# Fitting a minibinder to a DUF1573 domain-containing protein

A leucine juts from a loop of the target, a DUF1573 domain-containing protein from Bacteroidota, and two helices of a 92-residue minibinder gather around it. Every structure and binding effect described here is computed, not measured.

Target: MKKIGILILFAFFVFQIQAQQKTTKKTTRVVLKFNETTFQYGNIYYGSEGTHAFKFVNAGSEPLLLSRPRSSCGCTVPTWPKAPILPGDSGTINVAYNTHILGEFNKTVTVHSNAPKPVVLHIHGKVVPRPKPMLPVKQTDKGGTPINK

Starting binder: DERIEEYFREALIMFFRFNRRKSDDSKGMNLFSLLFYLFMMVYEFIIENDKKQVRRMFKWIMRKYKDKKAREIIRIVYRLMLRIFRRFFKRA

Predicted structure:
Amino acid sequence: MKKIGILILFAFFVFQIQAQQKTTKKTTRVVLKFNETTFQYGNIYYGSEGTHAFKFVNAGSEPLLLSRPRSSCGCTVPTWPKAPILPGDSGTINVAYNTHILGEFNKTVTVHSNAPKPVVLHIHGKVVPRPKPMLPVKQTDKGGTPINK
Amino acid sequence: DERIEEYFREALIMFFRFNRRKSDDSKGMNLFSLLFYLFMMVYEFIIENDKKQVRRMFKWIMRKYKDKKAREIIRIVYRLMLRIFRRFFKRA
């Protein structure tokens, strides 16, 4: 209770300092670099796990801090690192597509951070119906012949 | 809780953008840079239950400063966070 209040007061204090001065010079020290920014699921079955992990590294010289990623409708970001990522460290952003939506999909996730430019991640694929289970052939309609002798 | 953590995170990002202009200071101790890194460590402490991650941030900040006063302040904040951790966040 009291300790959380102290942390909130620190946040307000920092915010007031920022409001006092508004100065920007374009010196980039945070670099959010992904191994890949596009992932192809190919064909995936209805109801399957539509997840993928995008791996990134902080290629800059200052700690990287992510904002909550924004995704297209039907796509979510269930896990992403909320802690600062030190220079040279890596992390993952897990994206998930709702595979209860049949058909082709092209979705995006926009990753904002304290880096100057956001990064847009893309996922592509097609949700297809599952094959119907193959039921054993029942002998009932033919009346099974073997056991009568 | 989650809303408070998100506000904290967004405030730190705003503070970083402001402090980016000040980060080219000439000396070993820049007040805004020190505050930014201390708040980053406090934020990491709030969301991490793993002392190793907070210790890595602490060591990284310590490498940034050679000034004895700055390093002492960083140590004091780190120790205070560890004590607070045992009282408030031990159940996580």

That leucine is the target's Leu65, flanked by Pro63 and Pro84. Each mutant modifies the best design so far, initially the starting binder, and is compared with it. Changes come in pairs, so their individual effects remain uncertain.

## 1. F16I and F18L

In the binder's first helix, Phe16 rests against target Val30 and Asn114, while Phe18 grazes Gln18 and Thr23. Keep or toss, binding-wise?

Result: Toss; predicted binding worsens. The binder shifts, Ile16 only brushes Asn114, and Leu18 finds no lasting partner. Isoleucine probably lacks the ring's reach toward Val30.

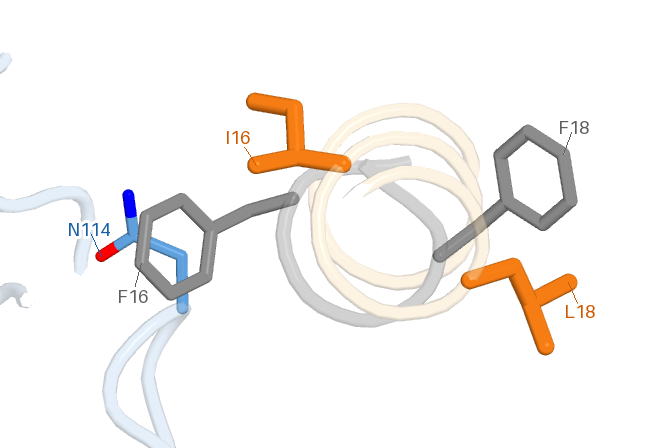
F16I and F18L near target Asn114, with the old binder overlaid on the new pose; old side chains are gray, new ones orange and target residues blue. Only one of the repeated predictions is pictured each time, with dashes for its possible hydrogen bonds; the text follows the consensus of the predictions, so the two can differ.

## 2. F15Q and R17E

Binder Phe15 lies against Val14 and Gln18 of the target's helix, and binder Arg17 hydrogen-bonds to the backbone of Ser113 and Ala115. Would this mutant outcompete the best design so far?

Result: No, it is predicted to lose. Gln15 merely skims the target's Phe15, and Glu17 touches Asn114 without either hydrogen bond. A likely cost is that glutamate cannot donate to backbone carbonyls.

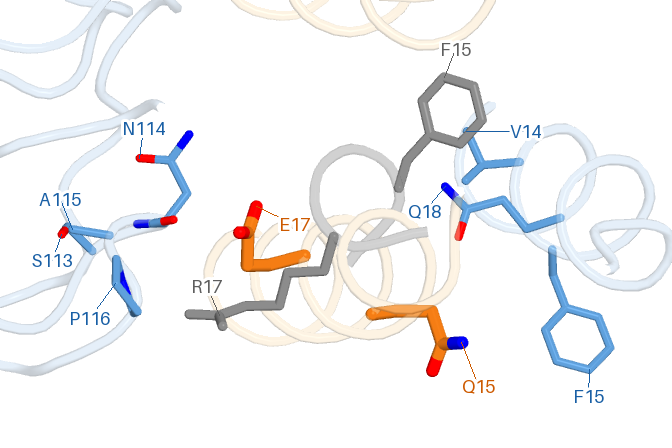
R17E and F15Q beside target Val14, Gln18, Ser113, Asn114 and Ala115.

## 3. R20H and I46F

Binder Arg20 lightly touches target Lys25, Thr27 and Pro116; Ile46, in the second helix, meets target Leu7. Does this pair improve binding, or is it a liability?

Result: It is a predicted liability. His20 reaches target Arg29, but Phe46 loses Leu7, and binder Tyr43 slips off Leu65. The bulkier ring at 46 may unsettle the second helix.

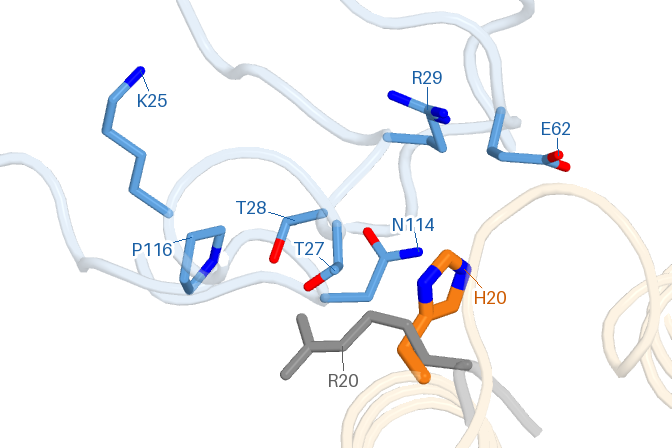
R20H among target Lys25, Thr27, Arg29 and Pro116.

## 4. I4V and E10R

Binder Ile4 makes no regular contact with the target, while Glu10 hydrogen-bonds to target Ser67. What outcome for binding would you anticipate?

Result: A decline, in the model. Val4 stays unengaged, while Arg10 gives up the hydrogen bond and sits near target Arg70. Binder Glu6 also loses its salt bridge to Arg68. This basic patch probably repels the added positive charge.

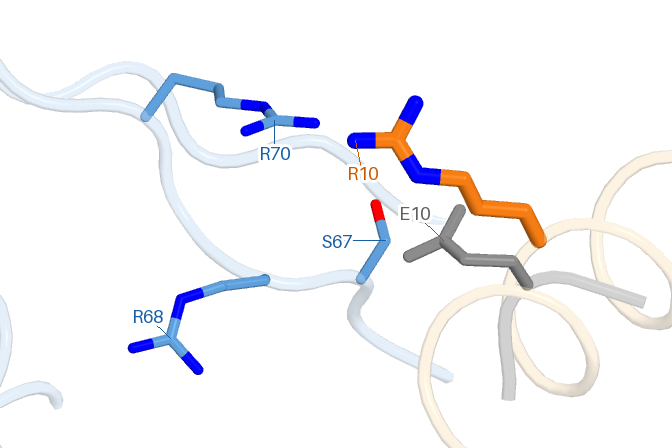
E10R near target Ser67, Arg68 and Arg70.

## 5. F15L and F36N

Binder Phe15 covers target Val14 and Gln18, whereas Phe36, in the second helix, has no consistent target partner. Are these changes likely to make the binder stickier?

Result: No, it is predicted to be far less sticky. The mutant cannot be placed reliably, so contacts offer no explanation. Losing two rings might weaken both the interface and the binder's own core.

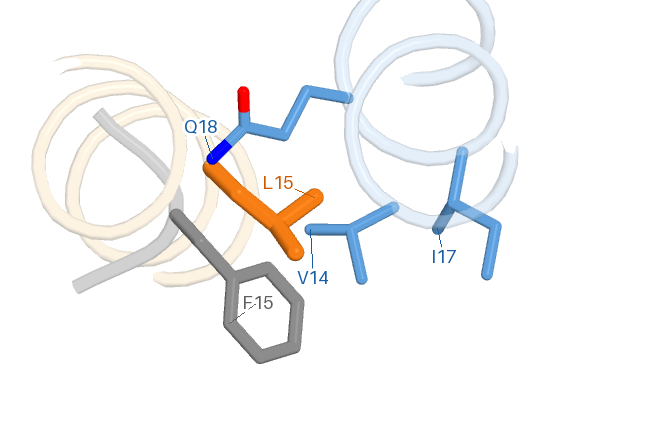
F15L near target Val14, Ile17 and Gln18, with the mutant overlaid on the earlier pose.

## 6. M14Y and F88W

The backbone of binder Met14 hydrogen-bonds to target Gln18, and Phe88, in the fourth helix, brushes target Lys3. Keep or toss?

Result: Toss; modelled binding weakens. Trp88 settles against Lys3, but Tyr14 loses the hydrogen bond, and Tyr43 leaves Leu65 as the binder moves. The peripheral gain apparently does not cover these losses.

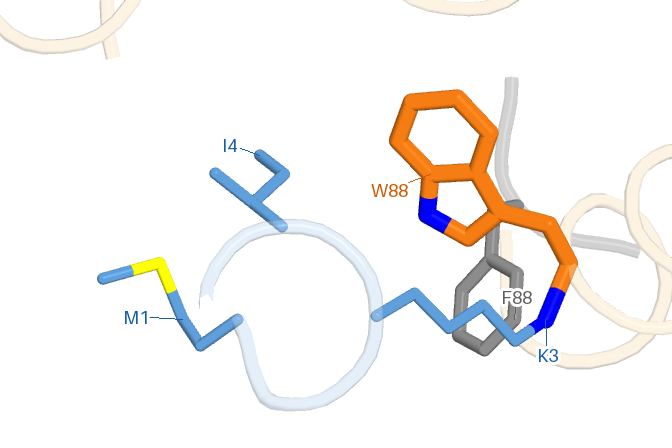
F88W beside target Met1, Lys3 and Ile4.

## 7. I4F and I13F

Binder Ile4 is away from the interface, while Ile13 nestles among target Leu65, Ser67 and Asn114. Would this mutant beat the best design so far?

Result: No, it is expected to lose by a wide margin. Phe4 meets the target's Ile4 and Phe13 adds Ser113, but binder Arg9 and Leu12 lose Leu65, and Phe16 loses Val30. A ring at 13 may wedge its neighbors away.

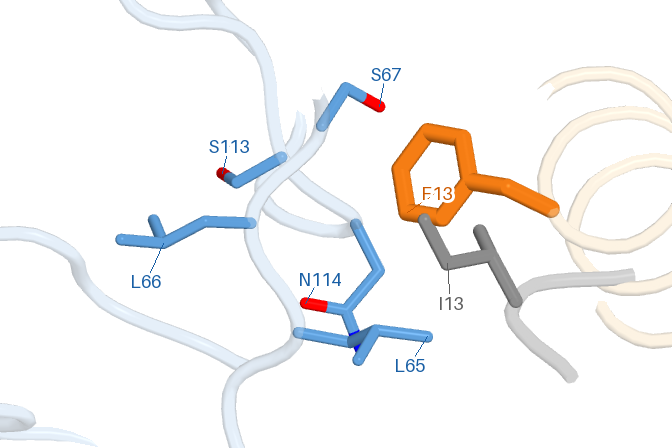
I13F among target Leu65, Ser67, Ser113 and Asn114.

## 8. E44Y and K64D

Binder Glu44 leans on target Pro84, and Lys64, in the third helix, just reaches target Glu62. Is this pair an improvement or a liability?

Result: A large predicted liability. Tyr44 touches Ala83 and Pro84 and hydrogen-bonds to the latter's backbone, yet binder Tyr43 loses Leu65 and Ile47 loses Lys82. Asp64 contacts nothing. Displaced neighbors, or an acid near Glu62, could be responsible.

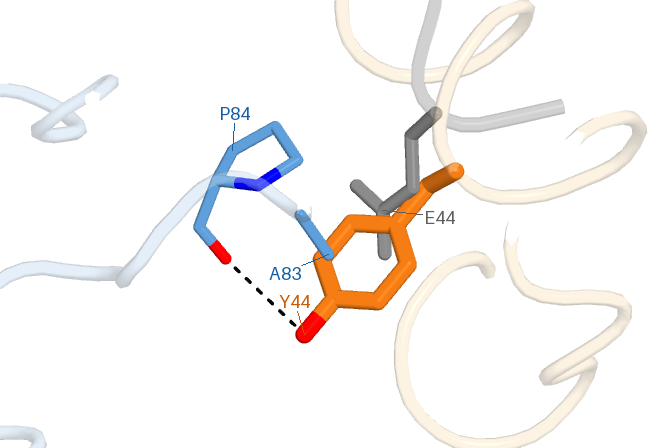
E44Y beside target Ala83 and Pro84, with the old binder overlaid on the new pose.

## 9. F36M and F39Y

Binder Phe36 has no regular target contact; Phe39 sits against Phe10 and Val14 of the target's helix. What would you expect of binding?

Result: A steep predicted decline, with no trustworthy placement of the binder. Tyrosine's hydroxyl may suit this greasy patch poorly. However, both mutants that replace Phe36 lose their placement, so that ring may support the fold.

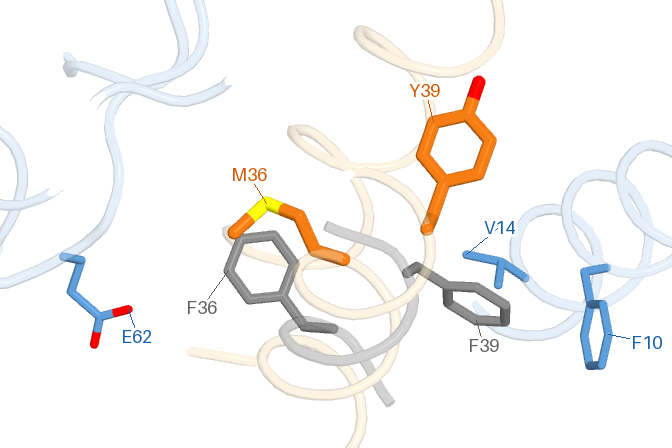
F39Y and F36M near target Phe10, Val14 and Glu62, with the mutant overlaid on the earlier pose.

## 10. F16Y and R17H

Binder Phe16 contacts target Val30 and Asn114, and Arg17 bonds to the backbone of Ser113 and Ala115. Is this mutant likely to be stickier?

Result: Yes, it is predicted to be stickier, and it becomes the best design so far. Tyr16 retains both contacts and adds a hydrogen bond to target Glu62. His17 keeps the Ser113 bond and rests against Asn114. The pair probably works by preserving a ring and a donor while gaining a polar partner.

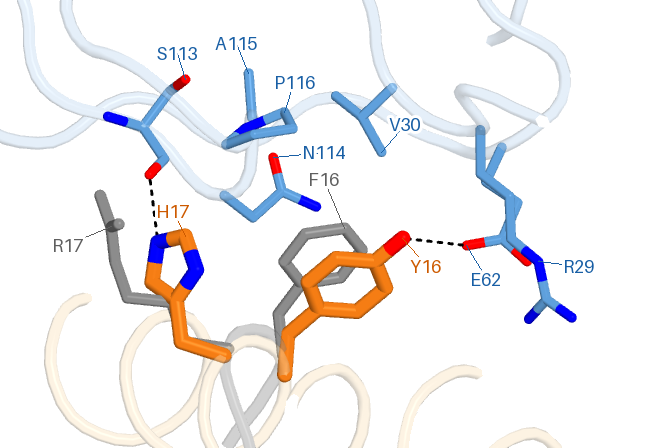
F16Y and R17H among target Val30, Glu62, Ser113 and Asn114, with the old binder overlaid on the new pose.

## 11. L12R and R56E

Binder Leu12 touches target Leu65. In the third helix, Arg56 lies along target Leu86 and forms a salt bridge with Asp89. Keep or toss?

Result: Toss; predicted binding worsens sharply. No dependable complex emerges, but chemistry suggests two problems: Arg12 would press a charge against Leu65, and Glu56 would repel Asp89.

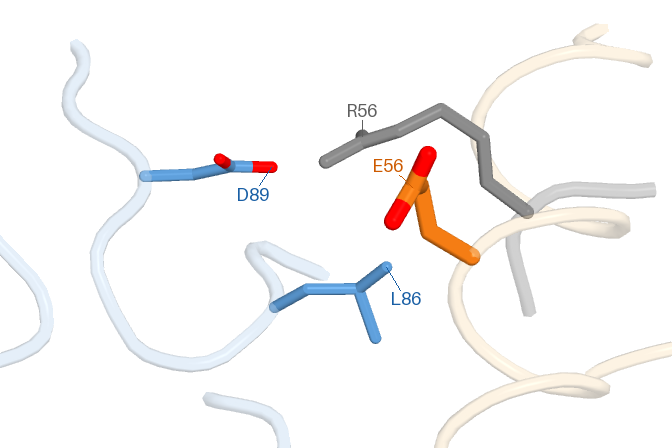
R56E near target Leu86 and Asp89, with the mutant overlaid on the earlier pose.

## 12. S23E and M40L

Ser23, in a binder loop, has no stable partner, while Met40 spans target Pro63, Leu65 and Pro84. Would this mutant outcompete the best design so far?

Result: Yes, the prediction favors it, and both changes carry forward. Glu23 forms a salt bridge with target Arg29, and Leu40 keeps both prolines but loses Leu65. In the adjusted pose, binder Phe18 and Lys22 gain contacts with Gln18 and Gln21. The new charge pair plausibly contributes.

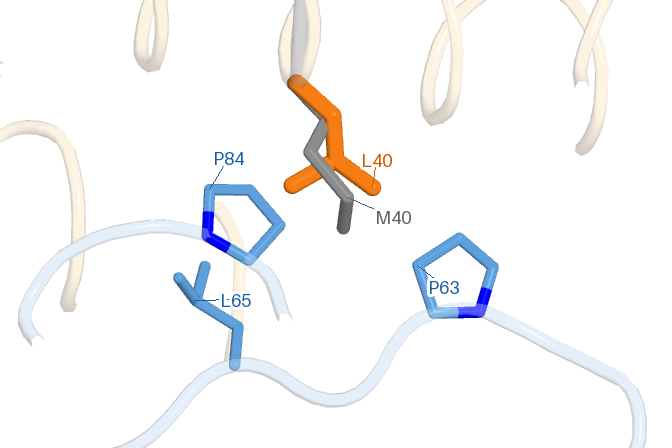
M40L beside target Pro63, Leu65 and Pro84, with the old binder overlaid on the new pose.

## 13. R20E and G28E

Binder Arg20 now touches target Thr27 and the like-charged Arg29, and forms a salt bridge with Glu62. Gly28, in the binder's loop, is unengaged. Do these changes help or hurt binding?

Result: Neither; they are predicted to be about neutral and are not kept. Glu20 moves to target Lys26, and Glu28 finds no partner. Relieving repulsion from Arg29 may offset the lost salt bridge.

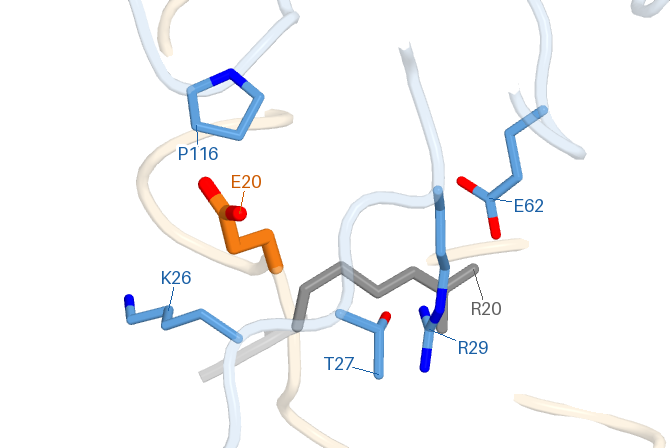
R20E among target Lys26, Thr27, Arg29 and Glu62.

## 14. H17F and R21F

Binder His17 bonds to the backbone of target Ser113 and touches Asn114, while Arg21 contacts Thr24. What outcome would you anticipate?

Result: A large computed decline. Phe17 touches Leu65, Ser113 and Asn114 without hydrogen bonding, and Phe21 only skims Ser113 and Ala115. Binder Arg9 loses its hold on Leu65 and the Leu66 backbone. As with glutamate at 17, the missing donor may matter.

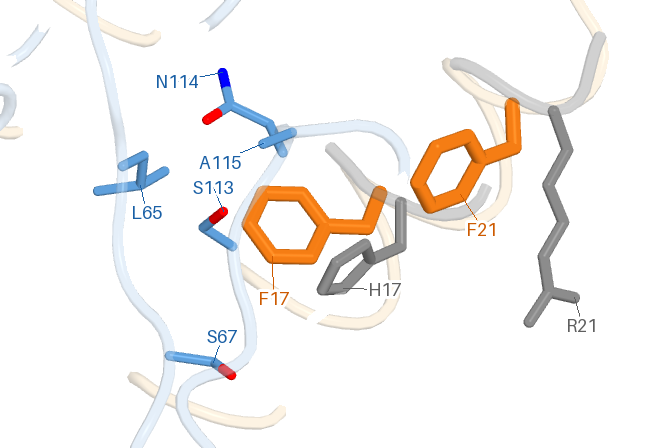
H17F and R21F near target Leu65, Ser113, Asn114 and Ala115, with the old binder overlaid on the new pose.

## 15. R20E and M29Y

Binder Arg20 sits by target Thr27, Arg29 and Glu62; Met29, in the second helix, makes no sustained target contact. Is this mutant likely to be stickier?

Result: No, predicted binding is essentially unchanged, and neither change is kept. Glu20 just brushes Thr27, and Tyr29 stays unengaged. Two neutral outcomes with R20E suggest that Arg20's salt bridge is dispensable.

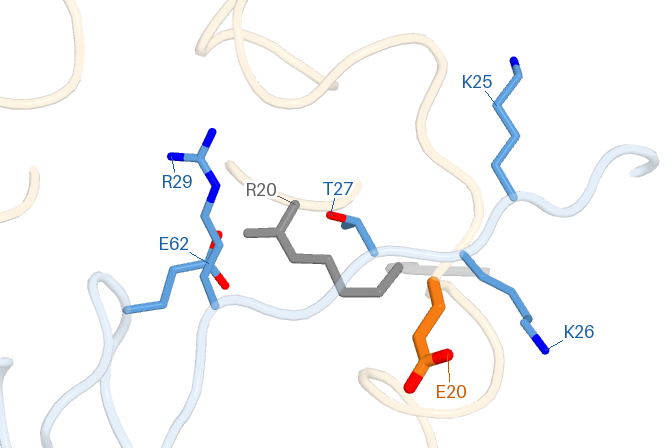
R20E near target Lys25, Thr27, Arg29 and Glu62.

## What this target wants

The best design overall is mutant 12, carrying F16Y, R17H, S23E and M40L. It is predicted to bind better than the starting binder, with a confidently modelled interface.

Final binder: DERIEEYFREALIMFYHFNRRKEDDSKGMNLFSLLFYLFLMVYEFIIENDKKQVRRMFKWIMRKYKDKKAREIIRIVYRLMLRIFRRFFKRA

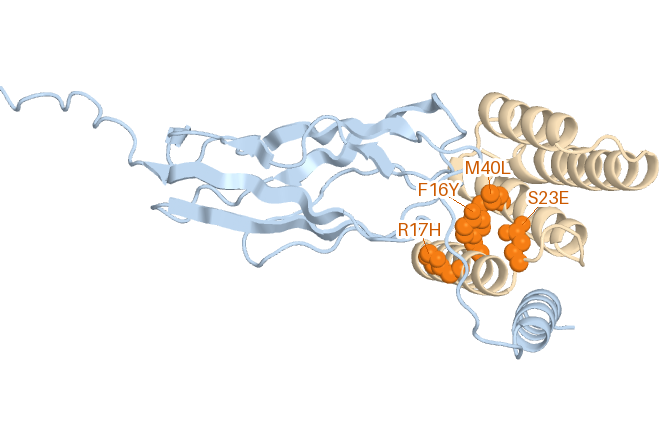
The final complex, with the target pale blue, the binder pale orange and side chains that differ from the start as orange spheres.

The predictions favor close nonpolar cover of target Leu65 by binder Leu12, Ile13, Tyr43 and the stem of Arg9. Binder Leu40, Met57 and Trp60 cover the proline-rich surface nearby, while Phe15 and Phe39 meet the target's helix. Phe36 seems worth retaining despite its lack of target contacts.

Around this center, the models favor a hydroxyl-bearing ring at binder position 16 for target Val30 and Glu62, and a hydrogen-bond donor at 17 for the Ser113 backbone. They also favor acids at 6, 10 and 23, facing target Arg68, Ser67 and Arg29, and a base at 56 for Asp89. Position 20 tolerates either charge.

The predictions argue against bulky rings at 13, 44 or 46, positive charge at 10 or 12, and new contacts that come at the cost of prying several neighbors off the target. Each of these lessons is inferred from paired changes.